# Nanobody variants against a Slackia heliotrinireducens protein

The target is a predicted DNA-binding protein with a PD1-like DNA-binding motif, from Slackia heliotrinireducens.

Target sequence: MQYRREGDRILIRVDKDEEIVQTILDVCRKEAVRGGVFVGIGGCDWANVGSYVPEKGTFKDHEVAGVLEMVSLNGNVTEEDGELAVHAHVAFSSFEGDACTTVAGHLLSAHVCFTAEILLTVTGPIGKVLDPRAGIMVWDL

Starting nanobody, numbered sequentially rather than by an antibody scheme: QVQLVETGGGLVQPGGSLRLSCTASGFTFSDKGMTWYRQAPGKQRELVAVIFSETGKTNYTDSVRGRFTISRDNTKNMVYLQMNSLKPEDTAVYYCNVAGKNSWGQGTQVTVSS

Structure prediction before any mutation:
Amino acid sequence: MQYRREGDRILIRVDKDEEIVQTILDVCRKEAVRGGVFVGIGGCDWANVGSYVPEKGTFKDHEVAGVLEMVSLNGNVTEEDGELAVHAHVAFSSFEGDACTTVAGHLLSAHVCFTAEILLTVTGPIGKVLDPRAGIMVWDL
Amino acid sequence: QVQLVETGGGLVQPGGSLRLSCTASGFTFSDKGMTWYRQAPGKQRELVAVIFSETGKTNYTDSVRGRFTISRDNTKNMVYLQMNSLKPEDTAVYYCNVAGKNSWGQGTQVTVSS
């Protein structure tokens, strides 16, 4: 991976065989980022996309594989119990002949087969707090 | 708190085999996809293999496909990496990880040299 910081903007290149979520976290640790938002595009060959299961409080994992265009990556970086966390949503598309399949959801992990290009906008720290009505952790603003 | 303990590394000759183990705690293991990463000296950490929780499907980076096999035992909260036909370029510290979590163990060193 390579990155360059320009004030509150960090340009990140994820290279072949690297993982997107962990690369974002690695850059955040190196740059002491405790809050931010990001967008990106890229090319992957397999990924783990999650669907939330409220009764378990966790995600069901789903394989997505092939030559995947990551047409959308967006998310945020927060701090939860002193640890950085990435919350990312993704859309992948692939073609078999002229047929396009799209899979979207919560990004758990993605294996880069070409490159991924990410802009991280740094904010001040973003904490999390339990919303008892929703039963999930929300931004502590 | 997620805890991950990798074992089974060592020194082996080219063409040899090793089996890595990872003991996981602090989460519901059977609900999570598990991954193996490796980091060679002076290089970035790379993703090696994944095993999905629901389907048990697996995937691998191209350089290890056909040589490495990831597996899991949900009754023991363990994930394994069977490494066959080892090459010098497989020399690295190997880490297991939980998909979507920012927690790392100390890793286990694998050294492939004559």

All structures and effects described here are model predictions, and none has been checked by experiment.

## CDR2 and the strands around target W46 and D61

The first variant is N59H, at a CDR2 asparagine that rests against target W46. In this variant, the predicted bond with the target is far weaker than in the starting design, which remains the baseline.

H59 keeps the contact with target W46 and adds a hydrogen bond to target E63. The framework contacts also change: binder Y37 leaves target E19, binder E46 leaves target D17, and binder D62 pairs with target K16 while nearing the like-charged target D17. The larger ring may shift how the binder sits, but the contacts do not clearly explain so large a loss.

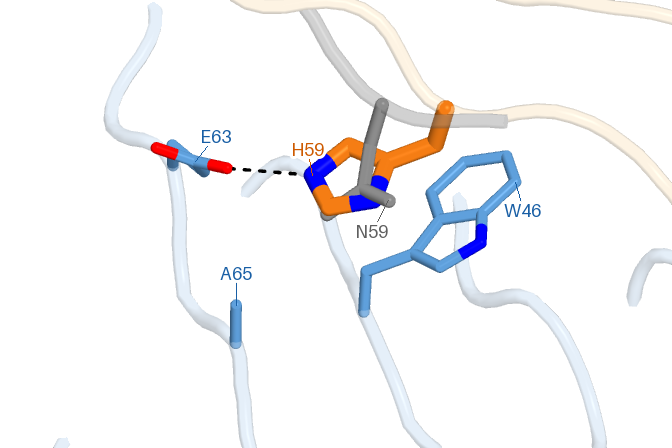
N59H beside target W46, E63 and A65, with the old side chain gray, the new one orange and target residues blue. The close-ups each come from a single predicted structure, whose polar contacts are dashed; only those that persist from model to model count as bonds in the text.

F52Y adds a hydroxyl to a CDR2 ring that lies across target A47, N48, D61, H62 and E63. The variant is predicted to leave this binder better able to bind the target, and it becomes the baseline.

Y52 preserves the packing and forms a hydrogen bond to the backbone of target A47. That bond may help in this setting, although binder D62 also gains a salt bridge to target K16, so the benefit need not come from the hydroxyl directly.

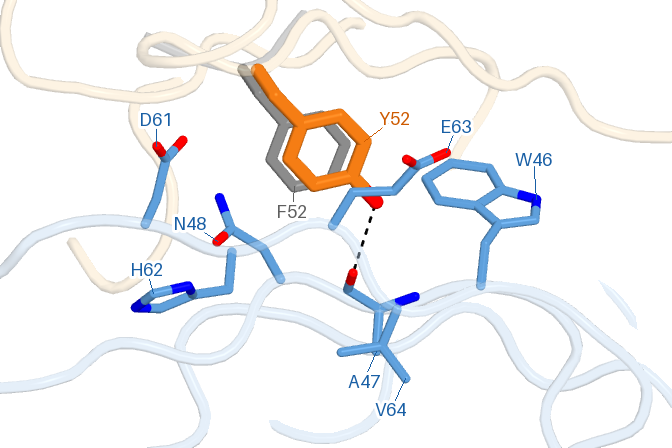
F52Y among target A47, N48, D61, H62 and E63.

S53H replaces the neighboring serine, which hydrogen bonds to target D61 through both its backbone and its side chain. Entry note: the S53H variant is modelled to bind far less tightly than the baseline, and is set aside.

H53 merely leans on target D61, and the hydrogen bonds are gone. Binder Y52 also loses target H62, and binder A99 loses target L108. The site probably suits a small polar residue that lets the loop lie close.

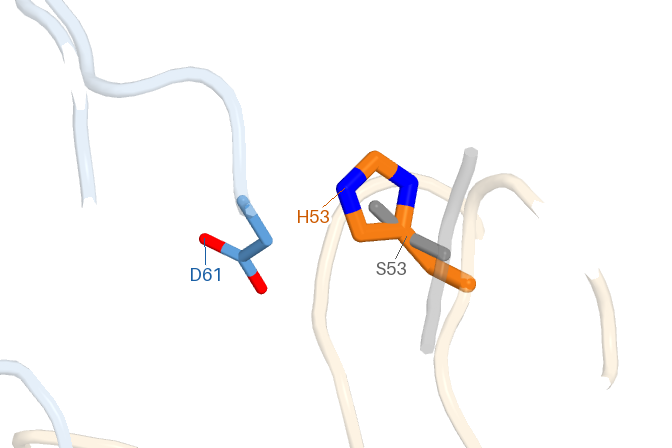
S53H next to target D61.

## The CDR loops and the target's helix and strands

K57R/N102W alters CDR2 and CDR3 together. Binder K57 forms a salt bridge with target E63, while binder N102 touches target L25 and hydrogen bonds to target R29 and the backbone of target L84. Basically, K57R/N102W pushes predicted binding sharply downward, and neither substitution is kept.

R57 retains the salt bridge. W102 still contacts target L25 but makes neither of the asparagine's hydrogen bonds. Loss of that compact amide is the likelier cause, though the substitutions are not tested apart.

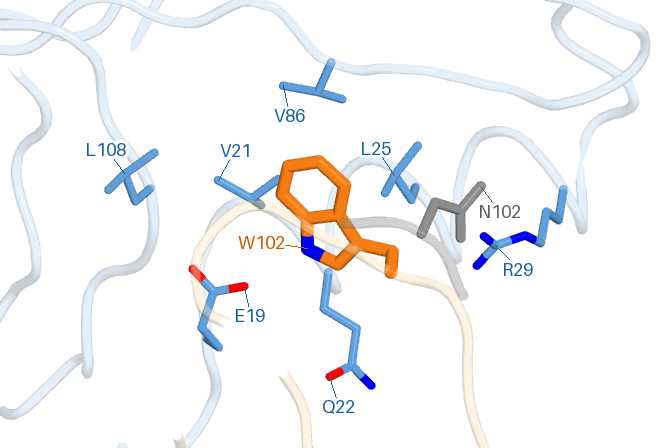
N102W with target Q22, L25, R29, V86 and L108.

D31E/G100I lengthens a CDR1 aspartate that only grazes target T58 and F59, and replaces a CDR3 glycine whose backbone hydrogen bonds to the backbone of target L108. In this variant, the computed association is much weaker than in the baseline, which stands.

E31 makes a salt bridge to target K56. I100 touches target L108 but loses the backbone bond, and the backbone bonds from binder S53 to target D61 and from binder K101 to target Q22 also disappear. A branched side chain may hold CDR3 away from the surface, outweighing the new charge pair.

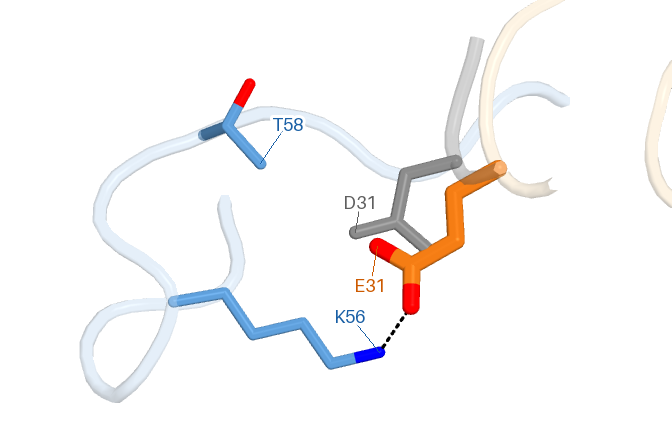
D31E near target K56 and T58.

S53Y puts a tyrosine in place of the serine that hydrogen bonds to target D61. The variant is expected to leave this binder far less able to bind the target, so S53 stays.

The model finds no reliable placement for this binder, leaving no contacts to interpret. As with histidine, a ring may be too bulky here.

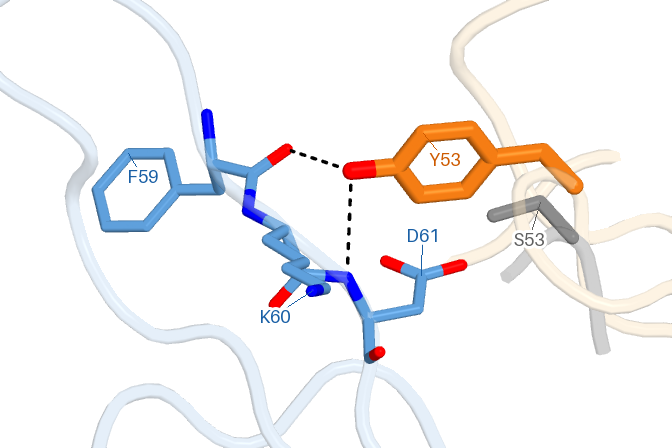
S53Y with target F59, K60 and D61.

V50N/E54Q changes CDR2 where the valine sits against target W46 and the glutamate lies along target K60. Entry note: this variant is predicted to bind less tightly than the baseline, and is not carried forward.

N50 still touches target W46, without a hydrogen bond, and Q54 moves from target K60 to target E63. Binder K32 trades target T58 for a salt bridge with target D61, and binder Y37 loses target Q22. Removing the negative charge near target K60 may let the loop drift, but a cost from N50 cannot be excluded.

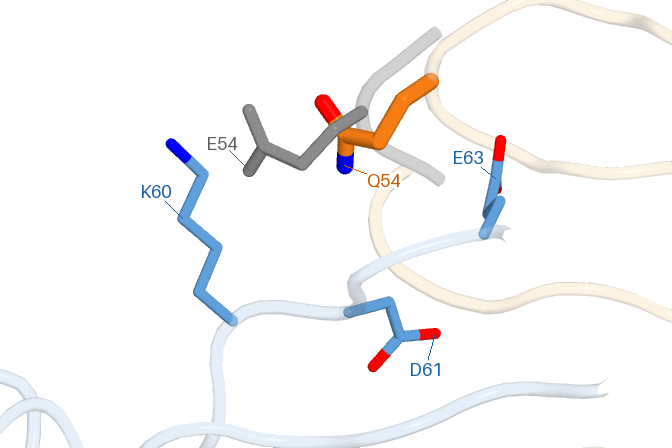
E54Q beside target K60, D61 and E63.

## CDR2 and CDR3 around target N48 and L108

V50T/A99D replaces the valine against target W46 and a CDR3 alanine that touches target L108. Basically, V50T/A99D pushes modelled binding upward, and both substitutions join F52Y in the baseline.

T50 hydrogen bonds to target W46. D99 keeps the contact with target L108 and hydrogen bonds to target N48 and S109. These short side chains seem to satisfy polar groups that valine and alanine cannot, with little added bulk. How the gain divides between them is unknown.

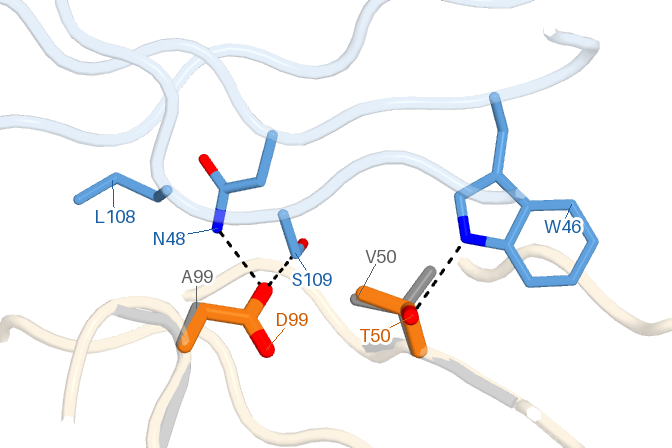
A99D and V50T with target W46, N48, L108 and S109.

Y52K/E54N replaces the tyrosine that spans target A47, N48 and D61 through E63, along with the glutamate beside target K60. With this pair, the predicted hold on the target is far weaker than in the baseline, and both are dropped.

K52 reaches only target N48 and E63, and N54 shifts to target D61. Binder D31, K32 and T50 lose their polar links to target K56, T58 and W46, respectively. A flexible lysine probably cannot replace the ring's broad face, even near acidic residues, and the lost charge at binder position 54 may add to the cost.

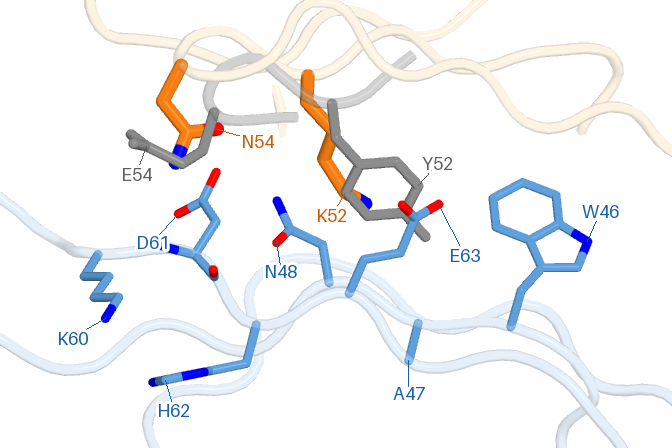
Y52K and E54N among target A47, N48, K60, D61 and E63.

G100F places a ring on the CDR3 glycine that pairs with the backbone of target L108. The variant is computed to leave this binder much less able to bind the target, and G100 is retained.

F100 finds no lasting contact, the backbone bond is lost, and binder D99 no longer packs against target S109. Together with the isoleucine variant, this suggests that the loop depends on glycine's small size or backbone freedom.

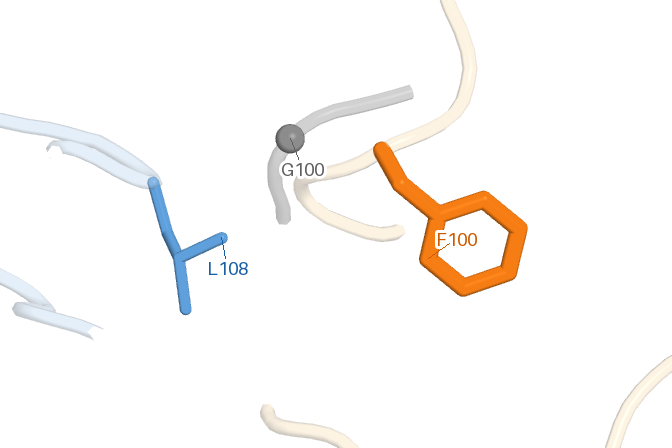
G100F near target L108.

Y52F removes the hydroxyl that bonds to the backbone of target A47, now with T50 and D99 present in the binder. Entry note: the Y52F variant is predicted to bind about as tightly as the baseline, which keeps Y52.

F52 loses the hydrogen bond but preserves all of the packing. The ring appears to do most of the work, and the earlier advantage of tyrosine seems to depend on the surrounding sequence.

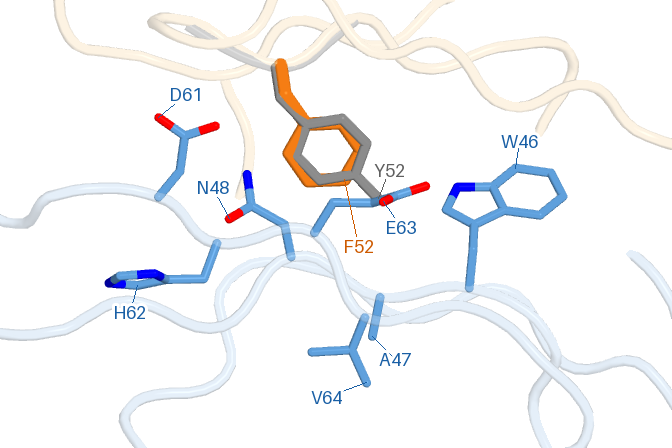
Y52F against target A47, N48, D61, H62 and E63.

N97F/D99M makes CDR3 more hydrophobic. Binder N97 only brushes target Q22, while binder D99 hydrogen bonds to target N48 and S109. Basically, the pair pushes expected binding steeply downward, and the baseline is unchanged.

No dependable bound arrangement emerges. Methionine cannot reproduce the aspartate's hydrogen bonds, and phenylalanine may crowd the base of the loop, but these explanations rest on chemistry alone.

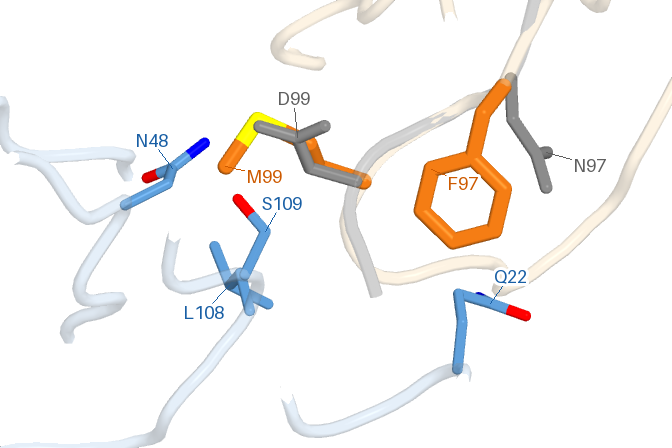
D99M and N97F laid onto the earlier design's pose, with target Q22, N48, L108 and S109.

Y52F/D99Q removes the hydroxyl directed at target A47 and replaces the aspartate that contacts target N48, L108 and S109. In this variant, the modelled bond with the target is weaker than in the baseline, so it is not adopted.

Q99 hydrogen bonds to target N48 but no longer to target S109, and it leaves target L108. F52 loses touch with target D61, and binder D31 loses its salt bridge to target K56. Since Y52F alone is neutral on this baseline, the longer, uncharged glutamine is the likely cause.

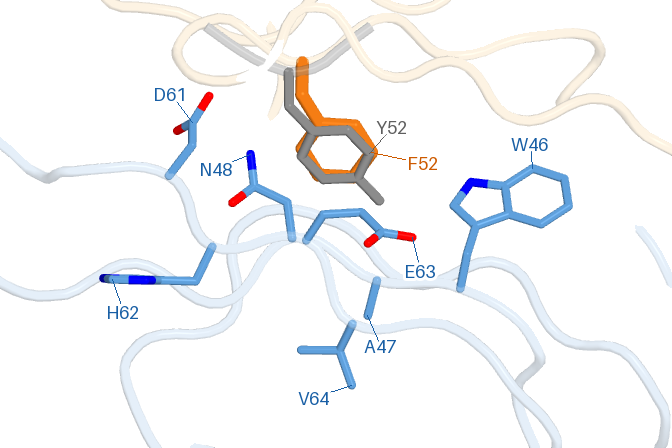
Y52F with target A47, N48, D61, H62 and E63.

## The loops along target T58 to E63, and CDR3

K32Y/E54D changes a CDR1 lysine that hydrogen bonds to target T58 and shortens the glutamate lying against target K60. The variant is predicted to leave this binder better able to bind the target, and both substitutions enter the baseline.

Y32 keeps a hydrogen bond to target T58, and D54 forms a salt bridge with target K60. The backbone of binder G33 gains a bond to target D61, while binder D62 gives up its pairing with target K16. The shorter acid may place its charge better, though Y32 could contribute as well.

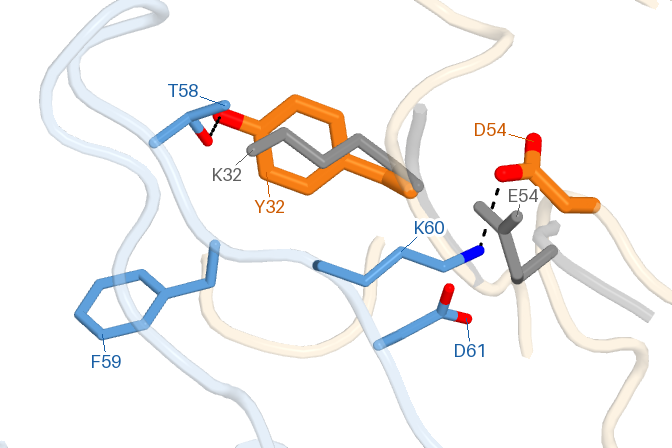
E54D and K32Y along target T58, F59, K60 and D61.

Y52F/D99E takes away the hydroxyl bonded to target A47 and lengthens the acid bonded to target N48 and S109. Entry note: this variant is computed to bind less tightly than the baseline, so Y52 and D99 remain.

F52 stays well packed. E99 keeps the hydrogen bonds but stops packing against target N48. Binder G100 loses its backbone bond to target L108, and binder R45 its salt bridge to target D26. Given the neutral Y52F result on the previous baseline, the extra length at position 99 probably displaces CDR3 even when the charge is preserved.

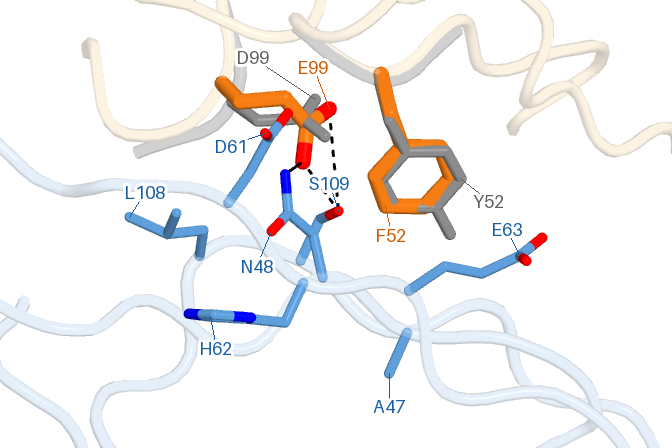
Y52F and D99E with target A47, N48, D61, L108 and S109.

S53H/G100F combines substitutions at the serine bonded to target D61 and the glycine bonded to target L108. Basically, the combination pushes predicted binding far downward, and it is discarded.

Here H53 hydrogen bonds to the backbone of target F59 and D61, and F100 keeps its backbone bond while touching target F59 and L108. Elsewhere, binder G33, L47 and Y52 lose contacts with target D61, E18 and H62, respectively. The contacts explain little of the drop. Each substitution also fares badly alone, so fitting in the rings may strain the loops.

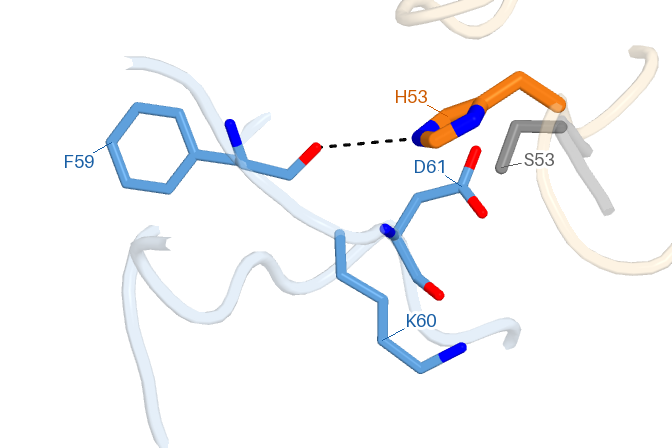
S53H beside target F59, K60 and D61.

N59G/N102Y replaces an asparagine in each of CDR2 and CDR3. In this baseline, binder N59 rests on target W46 and hydrogen bonds to target E63, while binder N102 touches target L25 and bonds to target R29 and L84. In this variant, the expected attachment is far weaker than in the baseline, which is kept.

G59 scarcely reaches target W46, and binder T50 stops packing on that ring. Y102 contacts target L25 and A85 and bonds to the backbone of target V86, but the original hydrogen bonds vanish, as does the one from binder W104 to target Q22. Uncovering target W46 and enlarging binder residue 102 may both be costly.

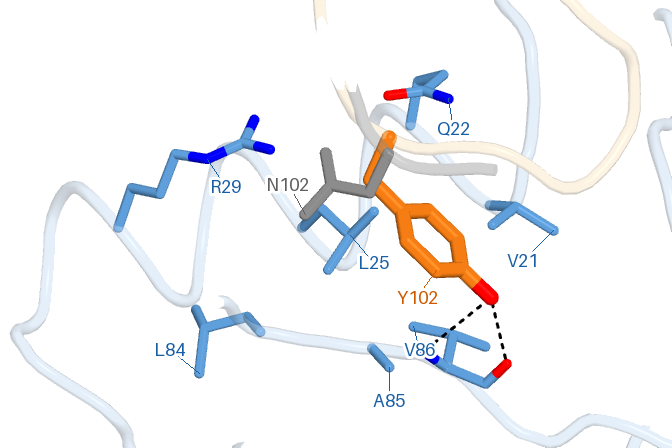
N102Y among target Q22, L25, R29, L84, A85 and V86.

## The whole interface

The best design overall is K32Y/V50T/F52Y/E54D/A99D. It is predicted to bind far better than the starting nanobody, and its interface is modelled with confidence.

Final sequence: QVQLVETGGGLVQPGGSLRLSCTASGFTFSDYGMTWYRQAPGKQRELVATIYSDTGKTNYTDSVRGRFTISRDNTKNMVYLQMNSLKPEDTAVYYCNVDGKNSWGQGTQVTVSS

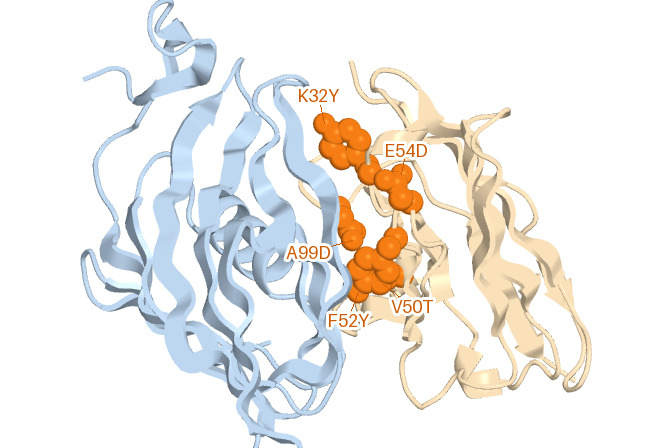
The final complex, with the target pale blue, the binder pale orange and the side chains that differ from the start as orange spheres.

In CDR2, the predictions favor an aromatic ring at binder position 52, either tyrosine or phenylalanine, spread over target A47, N48, H62 and E63. Around it they favor compact polar side chains: T50 and N59 at target W46, S53 at target D61, and D54 opposite target K60. Binder K57 supplies a positive charge for target E63, and in CDR1, D31 and Y32 meet target K56 and T58. The support for T50, D99, Y32 and D54 as gains comes from paired substitutions.

In CDR3, the predictions favor a short acid at position 99 for target N48 and S109, glycine at 100 for backbone pairing with target L108, and asparagine at 102 between target R29 and L84. The framework adds contacts that no substitution tests, including binder L47 with target D17 and W46, binder R45 with target D26, and binder W104 with target Q22.

The predictions disfavor bulky residues at binder positions 53 and 100, and histidine at 59. Paired variants also argue against lysine at 52, neutral amides at 54, glycine at 59, longer side chains at 99 and large rings at 102. On this surface, a new contact seldom improves predicted binding when it comes at the expense of the existing backbone hydrogen bonds.